# Substitutions in a minibinder against a Thiofilum Mth938-like protein

The target is an Mth938-like domain-containing protein from Thiofilum, possibly a single domain of it, and the binder is a 90-residue minibinder.

Target sequence: MKFSEALLDSTYRITGYDAQTLKVNGQVFEQSILLTAQSLEQPWSTKTFRDWGVSDITPLLQLKVEILLIGSGYRYQPLAPELYQLLVEHKQGFEVMDTAAACRTFNLLLMEARSVAAALFIN

Starting binder sequence: MTKEELYRIFQAPVGLNEMSDEAFRLVLALALKMRAVIAESLETGSPDAARRYKAELGKVETDDPAIKAAIAQLRDYLQALIDYIEEQNQ

A model of the two together, with the target as the first chain:
């Protein structure tokens, strides 16, 4: 488990992404992360987007953010229908996109002072 | 049509990667509202909100081909939702 970087910086920004790594404030990650402006966690360090299940998405529904972004990895992949249904029923603002688009969206929404969380798969 | 098939339609990608920041911001706002309309429509069993939003999207005037394509896709999602609800209400 990796400790949150929020205590070291005032705001997390995504500074780079390719199919193998994600950079947040210059720090390199090779595994999936959960990111807000004030927190960074690695809750799915060994799980792939394809293997995501109800138990993985349920904690995301507890986040108190306006918009939840889900980055499906280098290539766009849809959520399994049962996971998509949970997001629809929760009525939280959300989007599923490839991770490059999610990174762009995360940084853009933070520049607008919007409340956003990003669950990002790298590959 | 099954609900699973409907959810696959809703997850066809909207082409966001080739947009200016201004276009991207607009399309994202429209898509987020579409997600809220989907949730309301499935909860209530009524196509009325989806019909209203589809009509609102039809009034957006733009010369930007990326925005035009995204709006057309969102309107297709709303029509699929309307059709699904009307089938369930027969």

The site spans several neighbouring patches. The binder's first helix lies against target P81, Y84 and Q85, and the following loop passes target Y76, D98 and R104. Its second helix runs from the target helix bearing L108 and E112 across the strand residues I67, F94 and E95.

All structures and binding effects here are computed predictions, with no experimental measurement behind them. Each variant is compared with the parent sequence, meaning the best design up to that point.

## F to M at position 10

F10, in the binder's first helix, rests against target Y84. With methionine here, predicted affinity is about the same, and the parent sequence stays. M10 trades the ring packing for a backbone hydrogen bond to Y84, suggesting that an aromatic side chain is dispensable.

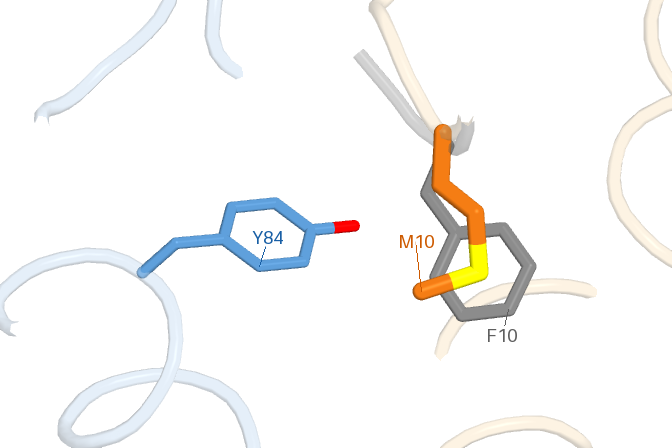
F to M at position 10 beside target Y84, with the old side chain gray, the new one orange and target residues blue. Dashes in these pictures mark polar contacts in a single prediction; only those that persist from model to model count as bonds in the text.

## L to Y at position 32

Binder L32, in the second helix, nestles against target I67, G93, F94 and E95. Tyrosine makes the modelled interaction weaker and is dropped. It touches only I67, and farther away binder Q11 loses its hydrogen bonds to target Y76 and L79. The ring may be too bulky, shifting the binder on the site.

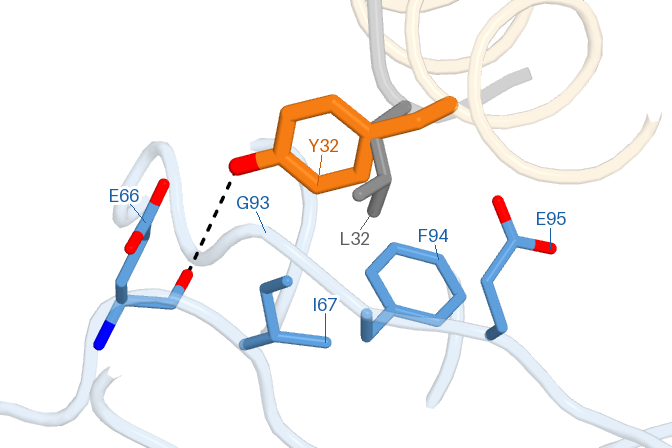
L to Y at position 32, with target E66, I67, G93, F94 and E95.

## P to I at position 13

In the binder's loop, P13 lies against target Y76. Predicted affinity is much lower with isoleucine, so proline stays. The variant cannot be placed reliably on the target, which leaves no new contacts to interpret. Proline restricts the backbone and may hold the loop in a shape that fits the site.

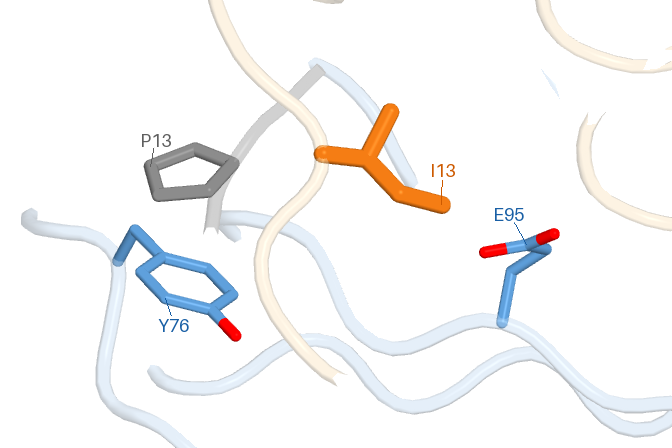
P to I at position 13, with target Y76 and E95.

## Y to L at position 7

Binder Y7 covers target P81, Y84 and Q85. Changing it to leucine leaves the modelled interaction essentially unchanged, and tyrosine is retained. L7 gives up P81 but still meets Y84 and Q85, so a smaller hydrophobic side chain appears sufficient.

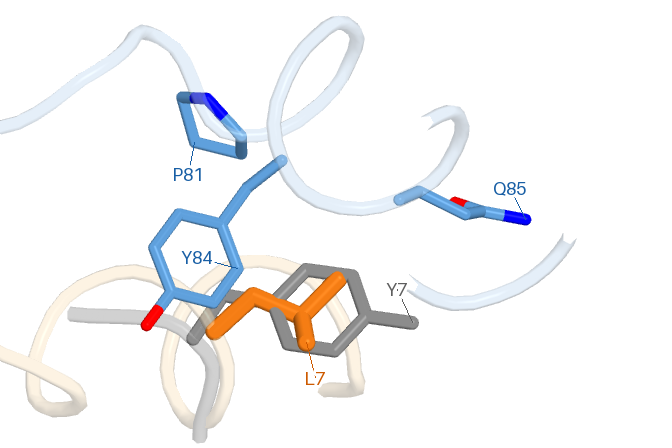
Y to L at position 7, with target P81, Y84 and Q85.

## L to N at position 32

Asparagine replaces the binder leucine that contacts target I67, G93, F94 and E95. Predicted affinity is lower, and leucine stays. N32 makes a backbone hydrogen bond to E95, and binder R35 gains a hydrogen bond to the F94 backbone, but the leucine's packing is gone. Polar contacts seem a poor exchange for covering this largely nonpolar patch.

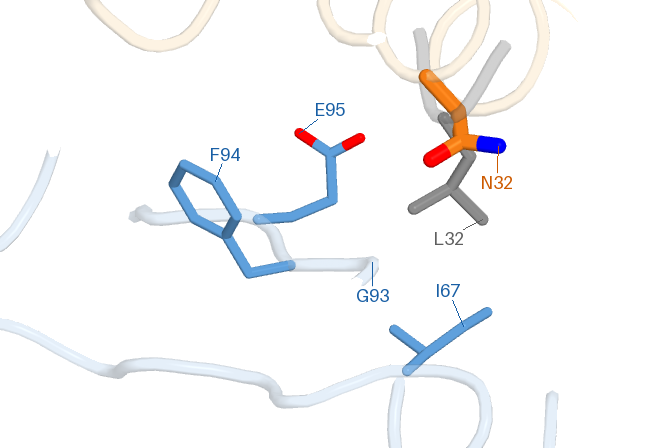
L to N at position 32, with target I67, G93, F94 and E95.

## A to R at position 31

A31, in the binder's second helix, only grazes target E95. With arginine, the modelled interaction gets much stronger, and this variant becomes the parent sequence. R31 lies along E95 and forms a salt bridge with it. The gain probably comes from having both the length to reach the glutamate and the charge to complement it.

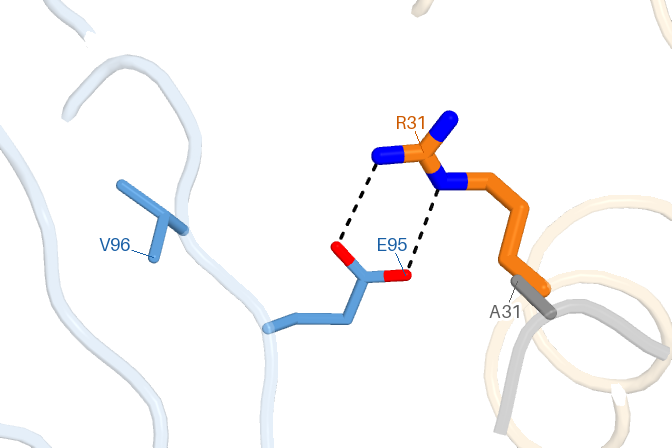
A to R at position 31, with target E95 and V96.

## R to K at position 25

Earlier in the same helix, binder R25 forms a salt bridge with target E112. Lysine gives similar predicted affinity and is not adopted. K25 leans on target L108 without making the bridge, and binder L16 loses contact with target M97. This ion pair apparently contributes little.

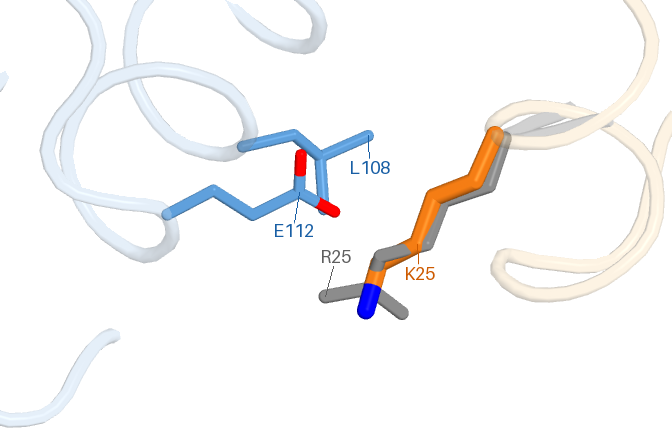
R to K at position 25, with target L108 and E112.

## L to E at position 16 and R to K at position 35

Binder loop residue L16 touches target M97 and A101. R35, in the binder's second helix, hydrogen-bonds to target Y84, rests on F94 and pairs with E95. With glutamate and lysine in their respective places, the modelled interaction holds about level, and neither is kept.

E16 has a backbone hydrogen bond to target R104 but lacks the leucine's packing, and binder N17 loses its bond to target D98. K35 preserves the salt bridge, contacts Y84 and F94, and bonds to the F94 backbone. The substitutions could each be neutral or could offset one another.

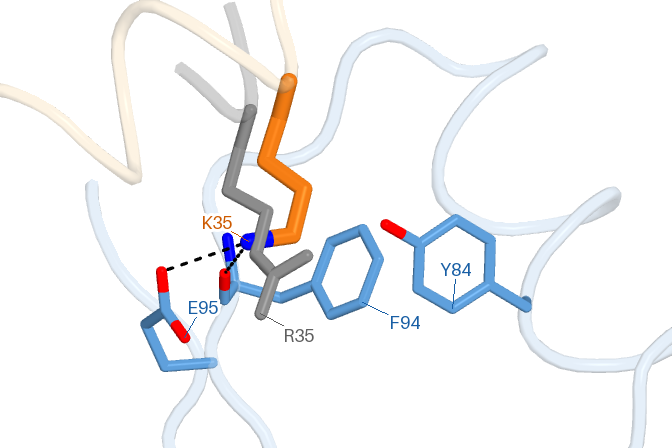
R to K at position 35, with target Y84, F94 and E95.

## R to L at position 35

Here binder R35 alone changes, with leucine replacing the side chain that engages target Y84, F94 and E95. Predicted affinity is higher, and the substitution is carried forward. L35 settles against target G93 and F94 without the hydrogen bond or salt bridge, while packing shifts elsewhere along the helix. With binder R31 already paired to E95, a nonpolar side chain may suit this spot better than another positive charge that is costly to desolvate.

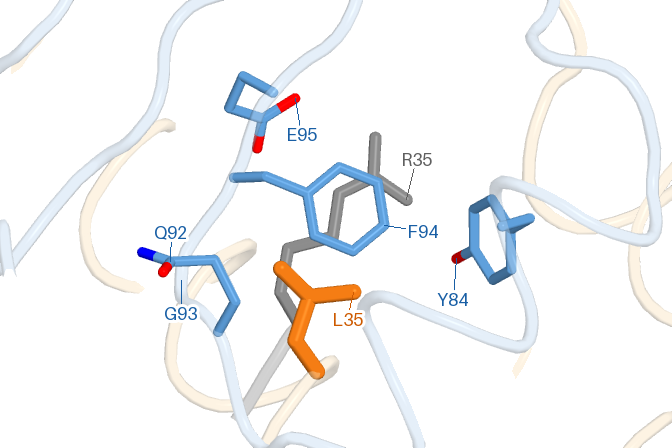
R to L at position 35, with target Y84, Q92, G93, F94 and E95.

## L to R at position 28

In the second helix, binder L28 now contacts target E95 and L109. Arginine makes no appreciable difference to predicted affinity, so leucine remains. R28 keeps L109 and forms a salt bridge with target E112, but it also approaches target R114. Attraction and repulsion plausibly cancel.

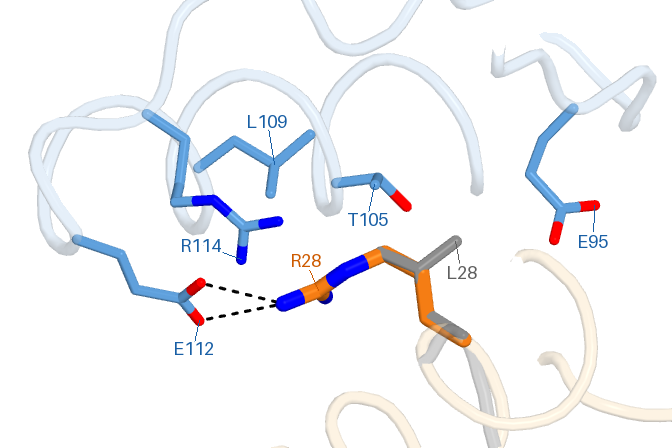
L to R at position 28, with target E95, T105, L109, E112 and R114.

## F to L at position 24

Binder F24, near the start of the second helix, sits against target T105 and L108. The modelled interaction gets stronger with leucine, which joins the parent sequence. L24 touches only L108, binder L16 loses its backbone hydrogen bond to target R104, and binder L28 leaves target L109. These losses do not explain the gain, though a smaller side chain might fit with less strain.

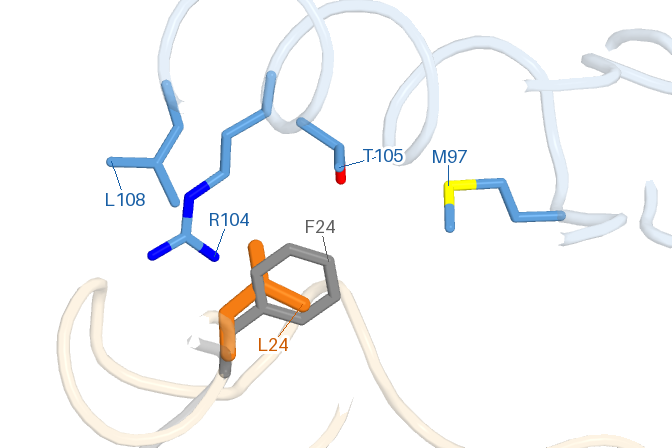
F to L at position 24, with target M97, R104, T105 and L108.

## F to H at position 10 and L to E at position 32

Histidine replaces binder F10, which rests on target Y84, and glutamate replaces binder L32, now against target I67 and G93. Together they give lower predicted affinity and are discarded. H10 scarcely reaches Y84, E32 exchanges its packing for a salt bridge with target R114, and binder L35 loses G93. The earlier variants make position 32 the likelier cause, but this pair does not separate the effects.

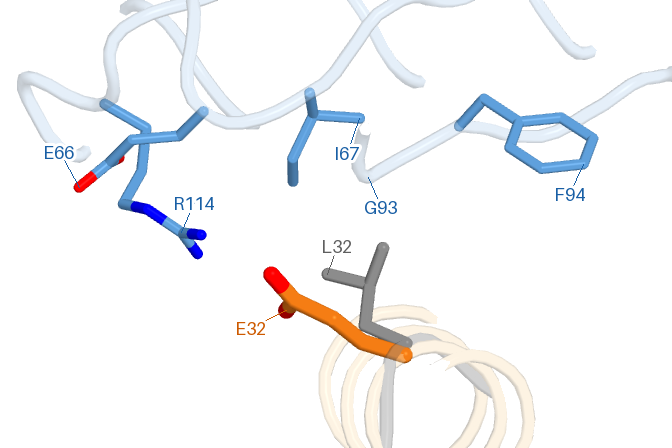
L to E at position 32, with target E66, I67, G93, F94 and R114.

## Y to N at position 7

Binder Y7 still spans target P81, Y84 and Q85. With asparagine the modelled interaction gets weaker, and the parent sequence stands. N7 reaches only Y84. Since leucine is tolerated here, the position probably needs hydrophobic bulk that a short amide cannot supply.

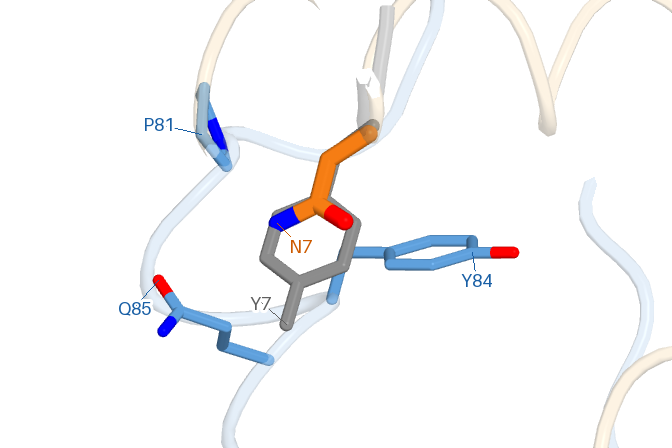
Y to N at position 7, with target P81, Y84 and Q85.

## L to W at position 16 and R to L at position 25

Binder L16 touches target M97, while binder R25 lies against target L108 and makes a salt bridge with E112. With tryptophan at 16 and leucine at 25, predicted affinity is higher, and both are carried forward.

W16 spreads over target E95, M97 and A101 and makes a backbone hydrogen bond to R104, while L25 simply touches E112. Binder L24 gains target R104 and T105, binder L28 regains L109, and binder N17 loses contacts with A101 and R104. The broad indole ring is a plausible source of the gain, although neither substitution is tested alone.

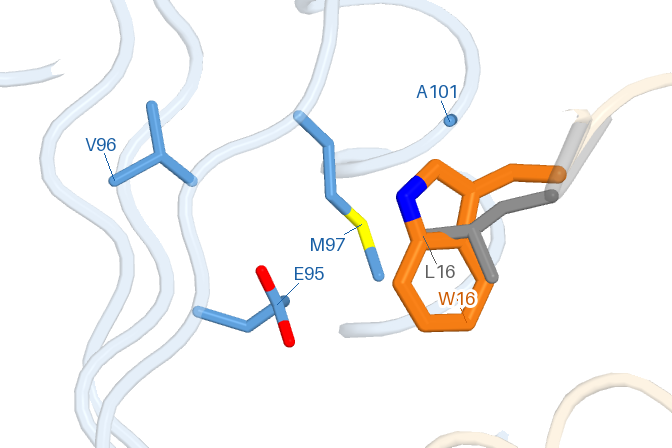
L to W at position 16, with target E95, V96, M97 and A101.

## R to I at position 8

R8, in the binder's first helix, contacts target P81. The modelled interaction is much the same with isoleucine, and arginine stays. I8 also meets P81, while binder L25 slips off target E112. The proline contact seems not to depend on charge.

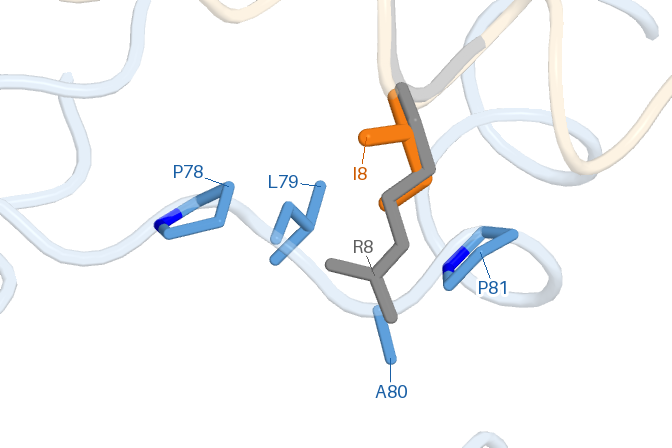
R to I at position 8, with target P78, L79, A80 and P81.

## L to Y at position 25

Binder L25 touches only target E112. Predicted affinity hardly moves with tyrosine, so the parent sequence is kept. Y25 extends over target L108, L109 and E112 and hydrogen-bonds to R114. The added contacts bring no evident benefit, perhaps because they only repay the cost of desolvating and ordering the side chain.

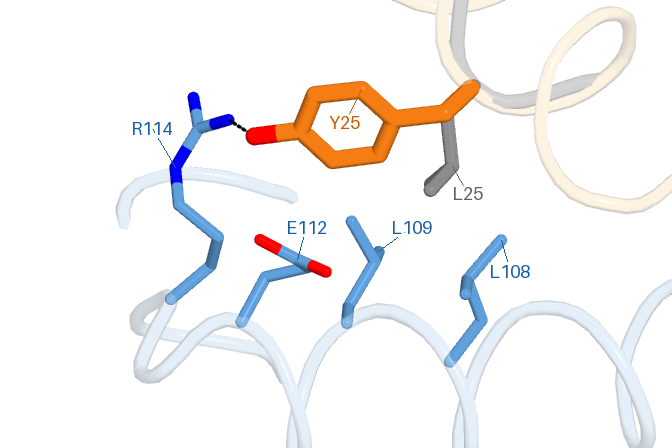
L to Y at position 25, with target L108, L109, E112 and R114.

## L to I at position 25

The same binder leucine, against target E112, becomes isoleucine. The modelled interaction is effectively unchanged, and leucine remains. I25 makes the same contact, consistent with a position that is fairly indifferent to side-chain shape.

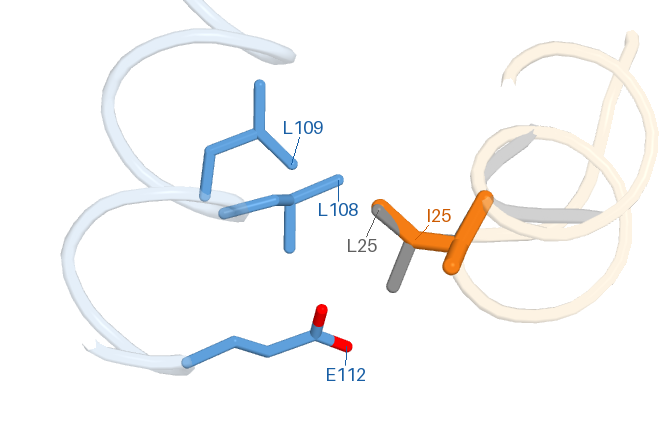
L to I at position 25, with target L108, L109 and E112.

## The design with W16, L24, L25, R31 and L35

The best design overall carries L to W at position 16, F to L at 24, R to L at 25, A to R at 31 and R to L at 35. Its predicted affinity is much higher than that of the starting design, and its interface is modelled with confidence.

Final binder sequence: MTKEELYRIFQAPVGWNEMSDEALLLVLALRLKMLAVIAESLETGSPDAARRYKAELGKVETDDPAIKAAIAQLRDYLQALIDYIEEQNQ

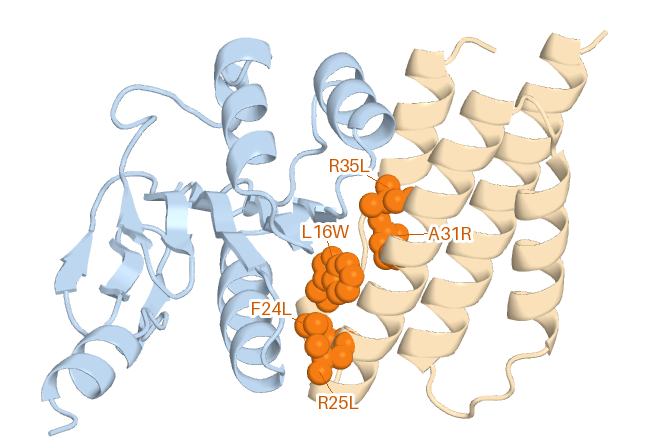
The final complex, with the target pale blue, the binder pale orange and side chains that differ from the start as orange spheres.

## What this target wants from a binder

Along the target's strands, the predictions favor a long positive side chain beside compact hydrophobic ones. Binder R31 pairs with target E95 and gives the largest single gain, while binder L32 and L35 together cover target I67, G93 and F94. Against the target helix bearing T105, leucine is preferred to phenylalanine at binder position 24.

In the binder's loop, the predictions favor proline at 13 against target Y76, and tryptophan at 16 over target M97, at least alongside leucine at 25. Binder position 7 needs a sizeable hydrophobic surface, such as tyrosine or leucine, against target Y84. The final model also retains polar contacts from binder Q11, N17, D21 and E43 to target L79, D98, R104 and K91 respectively, though no variant tests their importance.

The changes to avoid, by these predictions, are isoleucine in place of the loop proline, a short polar residue at binder position 7, and a bulky or polar one at 32. Binder positions 8, 10, 25 and 28 tolerate the single substitutions tried, and an extra hydrogen bond or salt bridge near target E112 and R114 does not by itself raise predicted affinity.